Biochemist: The target is a DUF1738 domain-containing protein from Flavobacteriales.

Target sequence: MTTTTQTIHQAMQNCNSKEEKKQLLKSLSIQAKEAIELGTTEEATVNSVLISWLTNEEHQEFNGFWEWKKKGFKVKKGEQGFFVWSKKMKSKDKQSEDEDKEYTFYSLAYLFSNAQVEPITPKENA

Starting minibinder sequence: SNLSLDEVIKAFKKLYDNKETLSLKEKKKIMREIARSKHISKDLRRAARMALRAKSQKEFDAELDHAFNQMIHDYPDVYTQ

In silico complex, binder last:
Amino acid sequence: MTTTTQTIHQAMQNCNSKEEKKQLLKSLSIQAKEAIELGTTEEATVNSVLISWLTNEEHQEFNGFWEWKKKGFKVKKGEQGFFVWSKKMKSKDKQSEDEDKEYTFYSLAYLFSNAQVEPITPKENA
Amino acid sequence: SNLSLDEVIKAFKKLYDNKETLSLKEKKKIMREIARSKHISKDLRRAARMALRAKSQKEFDAELDHAFNQMIHDYPDVYTQ
């Protein structure tokens, strides 16, 4: 009972800055890692746990903006994306004098659910 | 040129629609127009410039994803128009 889907949906919608969003994800990630270690989830990664917690009867499928477009859907006007961690980034052009030292960064990735999209209508092209 | 925000969105669309057919040079040409726009945020411009530093298709495509996520973050009402 530490988290509910409705609570997480509301928490994500209440974040405005990138920093607030990252802090929320860091907090949720601690809980997601604990669930994985304890075996209380079947998911193997933090992001998959987060997506499972975002999933309910209304929000069943989550894709990025362009993935939806490839499926023939567009994001409805005014919809705010859910967010998870992006794929791992590596940076090799740091100021550090250490050779080949890589700094891994995580940033935000925005996902939209099936409830936030609608079919693209070809006849609206002009 | 000085792309409007609507034109920036179309430039991202062109990059994604042609991800498998554009050369790295062609991709960078489009991304450079995004980076030069006076209508984008400092953070988005920085992300676009990171993509311009890519040395391979795989590296560029990863940086493209980060740049578009920055676009969503900075302009949540514009990209859904």

All structures and binding effects here are predictions from modelled interfaces, not measurements.

How would lysine in place of Arg53, with phenylalanine in place of His73, change the binder's engagement with the target?

Structural biologist: Predicted engagement weakens greatly, so the starting design remains the baseline. His73, in the binder's fourth helix, rests against target Lys18, Lys21 and Tyr110 and hydrogen-bonds to that tyrosine. Arg53, in its third helix, has no lasting contact. The mutant cannot be placed reliably on the target. Losing the histidine is the likelier cause, but this pair cannot establish that.

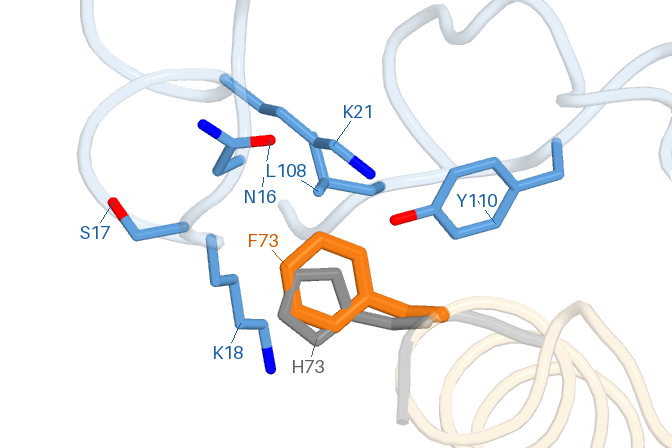
Phenylalanine (orange) in place of His73 (gray), overlaid on the earlier pose, with target residues including Lys18, Lys21 and Tyr110 in blue. Each close-up shows one of several predicted models, with close polar atoms joined by dashes; the text follows the consensus of the predictions, so the two can differ.

Biochemist: Does the mutant with phenylalanine in place of Ile9 lose affinity?

Structural biologist: No, it gains predicted affinity and becomes the baseline. Ile9, in the binder's first helix, only grazes target Trp66, whereas phenylalanine lies against both Phe65 and Trp66. The larger ring probably reaches this aromatic patch more easily.

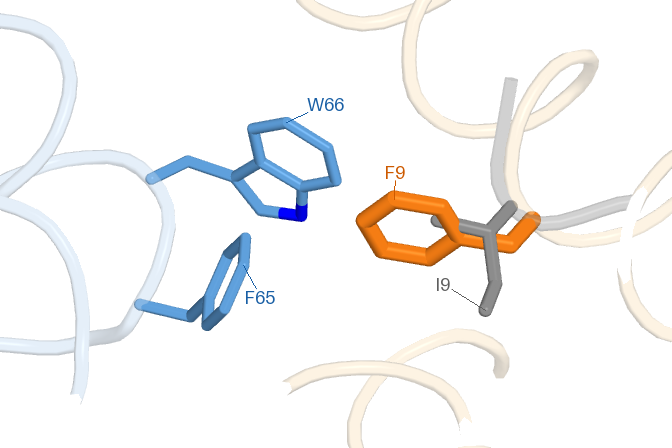
Phenylalanine in place of Ile9, beside target Phe65 and Trp66.

Biochemist: What does glutamine in place of Asn69 do to affinity?

Structural biologist: Computed affinity decreases. In the binder's fourth helix, Asn69 contacts target Ala109 and hydrogen-bonds to the backbone of Tyr110. Glutamine touches Tyr110 without that bond, and the binder sits differently. The extra methylene may carry the amide past its backbone partner.

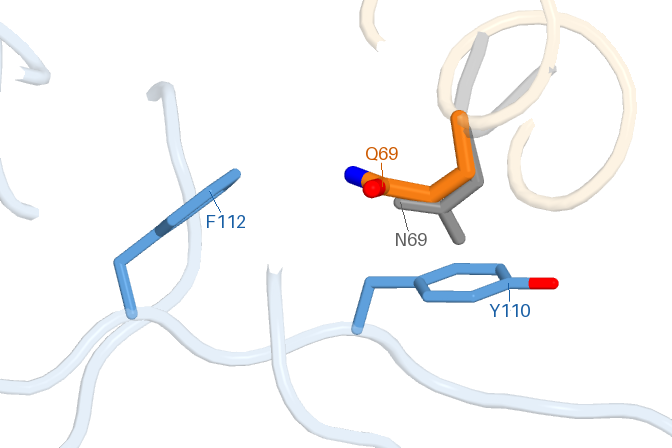
Glutamine in place of Asn69, with the old binder overlaid on the new pose, near target Tyr110 and Phe112.

Biochemist: Does tryptophan in place of Gln70 give the target a stronger partner than the baseline?

Structural biologist: No, a weaker one is predicted. This fourth-helix glutamine hydrogen-bonds to target Lys18. Tryptophan merely leans on the lysine, and an added contact between binder His66 and target Met89 does not compensate. A polar partner seems to suit that lysine better.

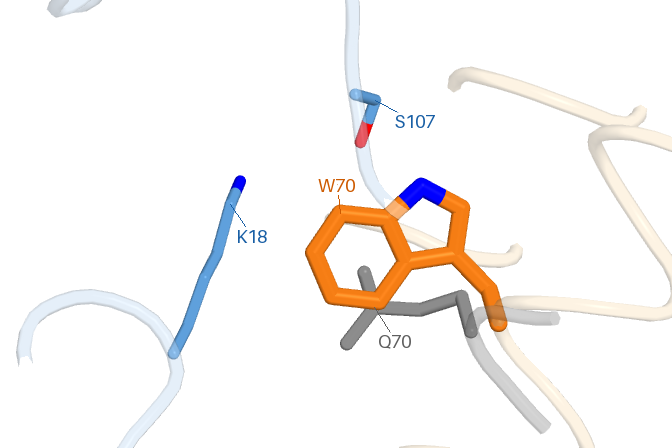
Tryptophan in place of Gln70, with target Lys18 and Ser107.

Biochemist: Would phenylalanine in place of His73, by itself, leave binding unaffected?

Structural biologist: No, predicted binding drops sharply. The baseline histidine fits against target Lys18 and Tyr110 and hydrogen-bonds to the latter, while the mutant has no dependable bound arrangement. Phenylalanine keeps a ring but lacks the nitrogens, which suggests that hydrogen bonding matters here. This substitution could account for the earlier pair's result.

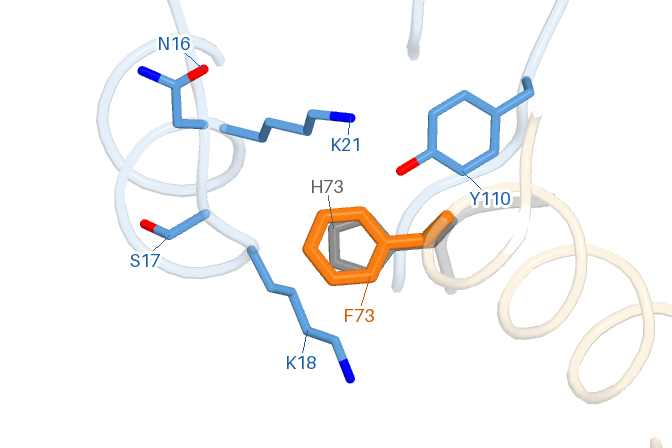
Phenylalanine in place of His73, near target Lys18, Lys21 and Tyr110.

Biochemist: Is isoleucine in place of Phe68 predicted to strengthen or weaken binding?

Structural biologist: It is predicted to weaken it severely. Phe68 extends from the binder's fourth helix onto target Phe65 and Trp66. With isoleucine, the binder's placement becomes uncertain. A shorter, branched side chain probably cannot cover those rings as a flat aromatic does.

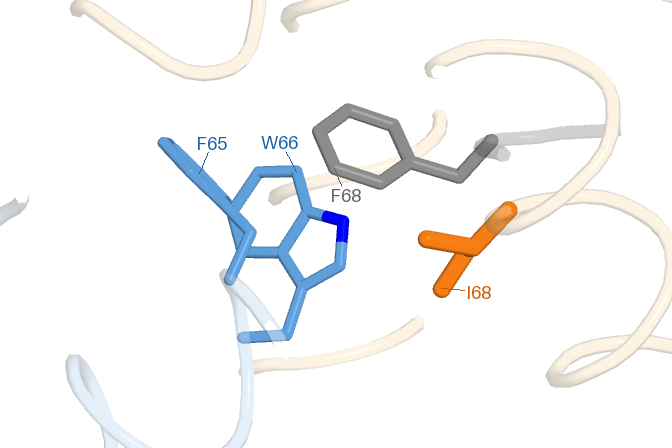
Isoleucine in place of Phe68, beside target Phe65 and Trp66.

Biochemist: How would methionine in place of Phe68 change engagement?

Structural biologist: It weakens modelled engagement, though less than isoleucine does. Methionine keeps the contact with target Trp66 but loses Phe65, while binder His66 picks up target Met89. Its flexible chain may fill part of the space the ring leaves. The baseline keeps Phe68.

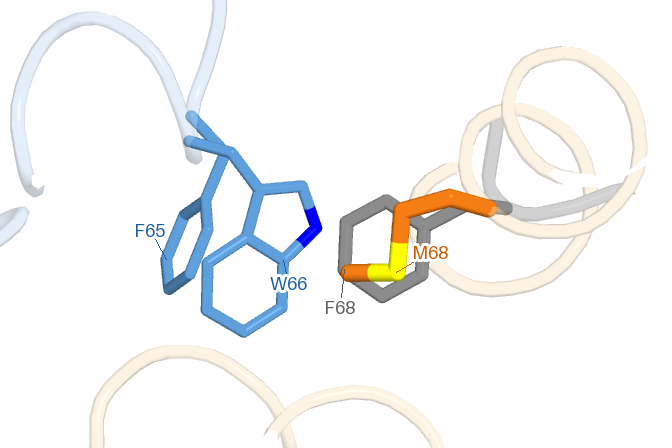
Methionine in place of Phe68, beside target Phe65 and Trp66.

Biochemist: Does the mutant with leucine in place of Glu63 lose affinity?

Structural biologist: No, it makes a large predicted gain and becomes the baseline. Both side chains at this fourth-helix position lie against Met89, on a target strand, and binder His66 now joins them. Methionine is nonpolar, so leucine is plausibly a better neighbour than a carboxylate that prefers water.

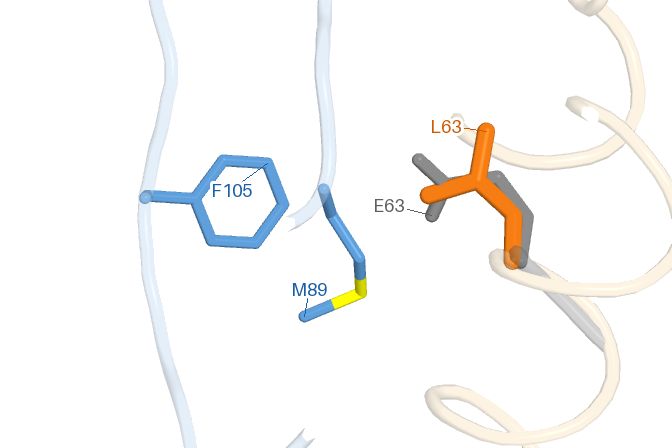
Leucine in place of Glu63, with target Met89 and Phe105.

Biochemist: What is the effect on affinity of lysine in place of Arg53 alone?

Structural biologist: No discernible effect is predicted, and Arg53 stays. Neither side chain holds a consistent contact with the target, and the positive charge is preserved. That further implicates the His73 substitution in the first mutant.

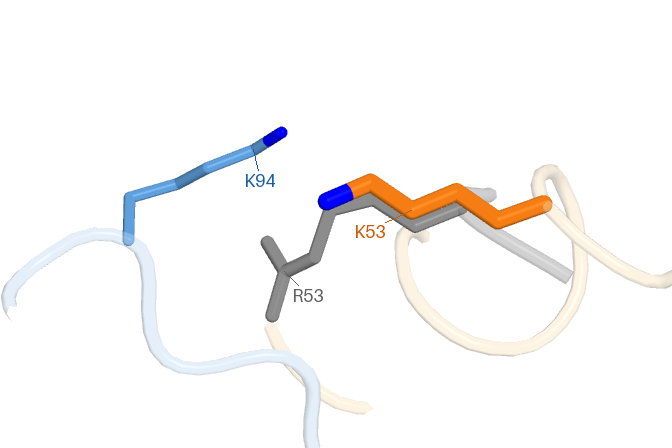
Lysine in place of Arg53, with target Lys94.

Biochemist: Could isoleucine in place of Leu63 give the target a stronger partner?

Structural biologist: No, the prediction is a weaker one. Both isomers touch target Met89, so the contacts do not explain the difference. Branching next to the backbone may fit less well or be less comfortable in the helix.

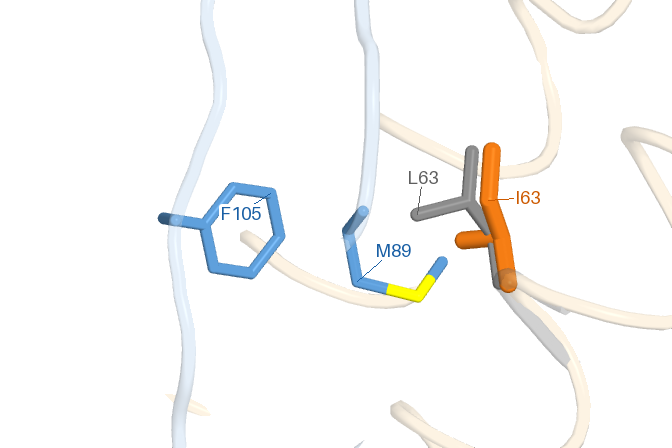
Isoleucine in place of Leu63, with target Met89 and Phe105.

Biochemist: Is it true that glutamate in place of Lys13, with valine in place of Tyr79, would leave binding unaffected?

Structural biologist: No, predicted binding rises, and both enter the baseline. In the binder's first helix, Lys13 sits near the like charge of target Lys69. Glutamate forms a salt bridge there and still touches target Trp66. In the fifth helix, valine retains the tyrosine's contact with target Phe65 but gives up Phe112. Binder Thr80 gains hydrogen bonds to the backbone of target Lys77 and Gly78, while binder Leu63 eases away from target Met89. Either substitution, or both, could be responsible.

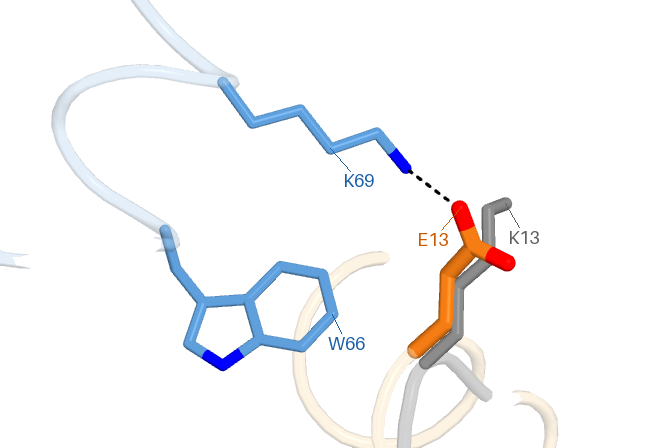
Glutamate in place of Lys13, with target Trp66 and Lys69.

Biochemist: Should glutamine in place of Arg53, with tryptophan in place of Val79, strengthen or weaken binding?

Structural biologist: The pair is predicted to weaken it. Glutamine removes a positive charge that now lies near target Lys94. Tryptophan reaches beyond target Phe65 to Val75 and Phe112, and binder Leu63 returns to target Met89. However, binder Thr80 loses its bond to target Gly78. The bulky ring may disturb the fit against that loop, though its effect is not isolated.

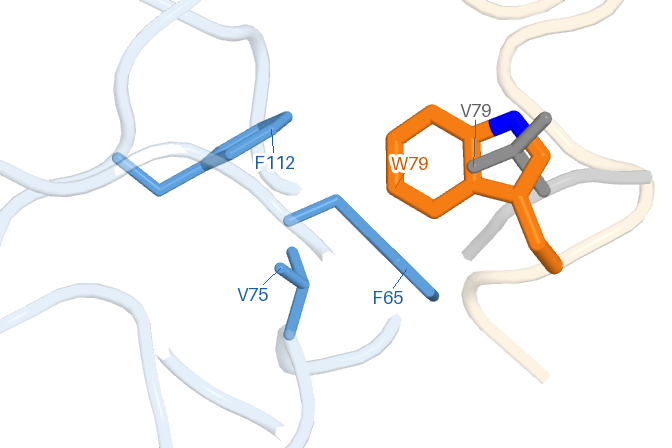
Tryptophan in place of Val79, with target Phe65, Val75 and Phe112.

Biochemist: How would aspartate in place of Glu13, with phenylalanine in place of Tyr16, change engagement?

Structural biologist: Computed engagement is about the same, so the baseline stands. Aspartate keeps the salt bridge to target Lys69, and both first-helix positions still meet target Trp66. The longer acid and the tyrosine hydroxyl both appear dispensable.

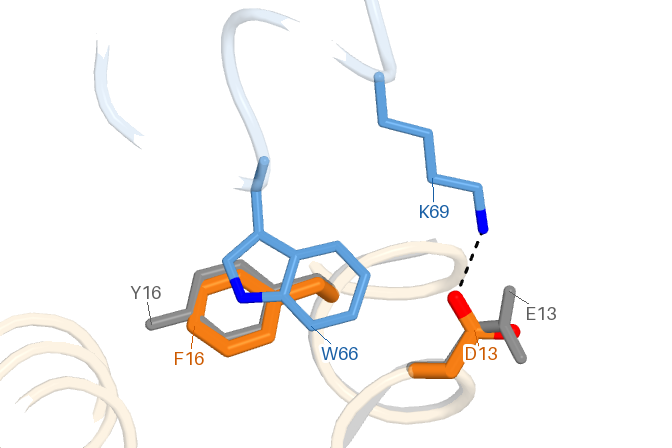
Aspartate in place of Glu13 and phenylalanine in place of Tyr16, with target Trp66 and Lys69.

Biochemist: Is affinity lost with arginine in place of Phe12 and methionine in place of Arg46?

Structural biologist: Yes, a large loss is predicted. Binder position 12, in the first helix, only skims target Trp66 with either residue. In the third helix, methionine loses the arginine's faint contact with target Asp93. Binder Thr80 also loses its backbone hydrogen bond to target Lys77. The changes at the substituted positions hardly explain so large a drop. A charge replacing Phe12 might upset the binder's own packing, but neither substitution is tested alone.

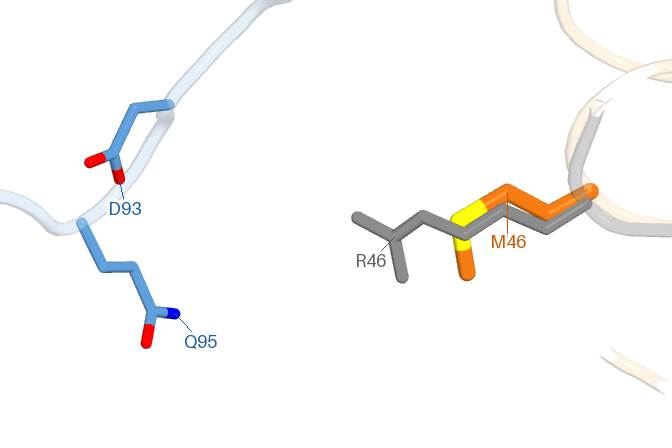
Methionine in place of Arg46, with target Asp93 and Gln95.

Biochemist: How do you assess the effect of arginine in place of Glu13 on affinity?

Structural biologist: There is no discernible predicted effect, and Glu13 stays. Arginine still rests on target Trp66, but the salt bridge to Lys69 disappears. That bridge therefore seems to contribute little, and the earlier paired gain may owe more to binder Val79.

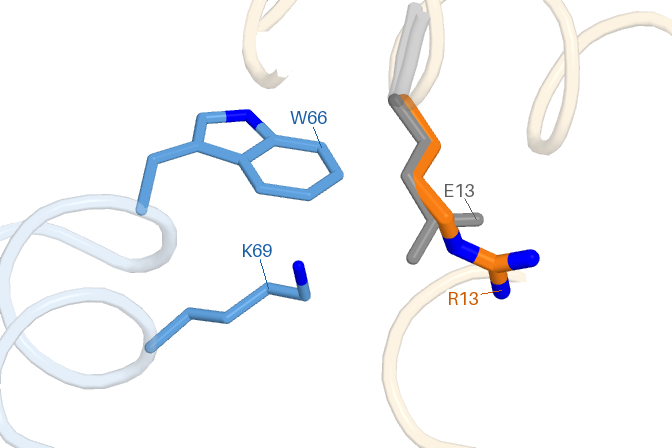
Arginine in place of Glu13, with target Trp66 and Lys69.

Biochemist: Do methionine in place of Tyr16 and valine in place of Ala62 make a stronger partner?

Structural biologist: No, an equivalent one is expected, and neither is kept. Methionine takes over the tyrosine's contact with target Trp66, suggesting that a ring is optional here. In the binder's fourth helix, alanine brushes target Met89, and valine only brushes Lys88 and Met89.

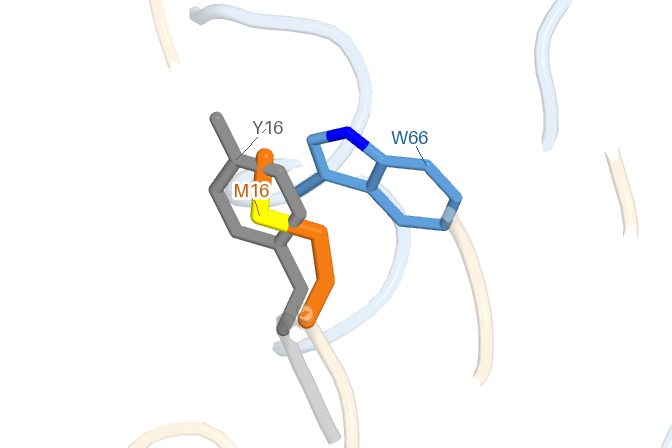
Methionine in place of Tyr16, beside target Trp66.

Biochemist: Would serine in place of Phe9, with lysine in place of Arg46, leave binding unaffected?

Structural biologist: Yes, predicted binding is essentially unaffected, and the baseline holds. Serine gives up the ring's contacts with target Phe65 and Trp66, and lysine loses a marginal contact with target Asp93. Given the earlier gain from Phe9, the contacts do not explain this. The interface may now depend less on that ring, or the substitutions may offset each other.

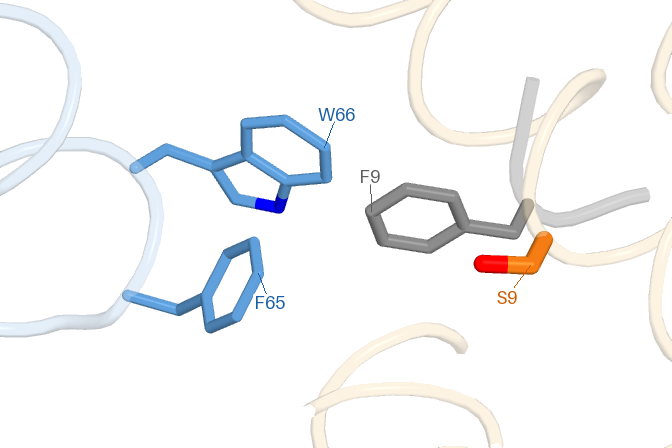
Serine in place of Phe9, with target Phe65 and Trp66.

Biochemist: Are tryptophan in place of Tyr16 and tyrosine in place of Leu63 predicted to strengthen or weaken binding?

Structural biologist: Neither; predicted binding stays about the same, so they are not carried forward. Tryptophan maintains the contact with target Trp66. The baseline leucine only lightly touches target Met89 and Lys90, whereas tyrosine settles against Met89 and hydrogen-bonds to the Lys90 backbone. The cost of taking its hydroxyl out of water might cancel that benefit.

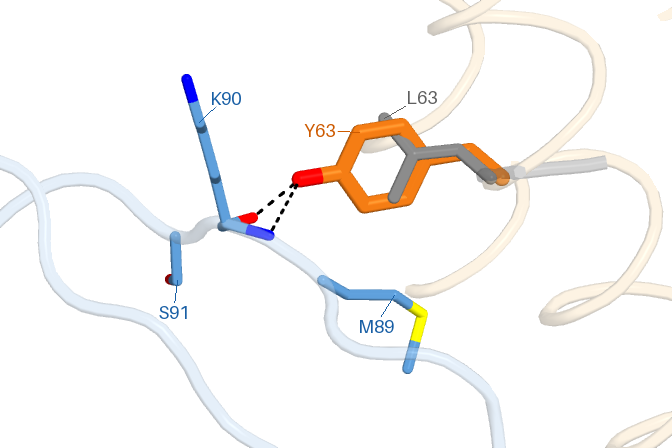
Tyrosine in place of Leu63, with target Met89, Lys90 and Ser91.

Biochemist: Which design comes out best overall?

Structural biologist: The one with phenylalanine in place of Ile9, glutamate in place of Lys13, leucine in place of Glu63 and valine in place of Tyr79. It is predicted to bind far better than the start, and its interface is modelled with confidence.

Final sequence: SNLSLDEVFKAFEKLYDNKETLSLKEKKKIMREIARSKHISKDLRRAARMALRAKSQKEFDALLDHAFNQMIHDYPDVVTQ

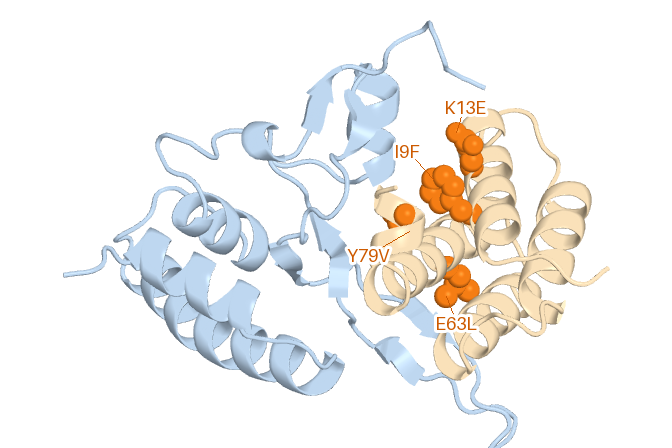
The whole final complex, with the target pale blue, the binder pale orange and side chains that differ from the start as orange spheres.

Biochemist: What does this target want from a binder?

Structural biologist: The predictions favor a fourth helix that combines aromatic packing with well-placed hydrogen bonds. Binder Phe68 covers target Phe65 and Trp66. Binder Asn69 and His73 bond to target Tyr110, and binder Gln70 bonds to target Lys18. Every replacement tried at these positions lowers predicted binding, most severely isoleucine at 68 and phenylalanine at 73.

Facing target Met89, binder position 63 does better with leucine than with glutamate or isoleucine, and tyrosine appears tolerated. Compact valine seems preferable at binder position 79, where it accompanies hydrogen bonds from Thr80 to the target's Lys77 and Gly78, though that evidence comes from paired substitutions.

The binder's first helix is more permissive around target Trp66. Position 13 accepts either charge, position 16 accepts aromatics or methionine, and phenylalanine at 9 improves on isoleucine without appearing essential later. The predictions argue against combining arginine at 12 with methionine at 46, and against trading the fourth helix's hydrogen bonds for bulk.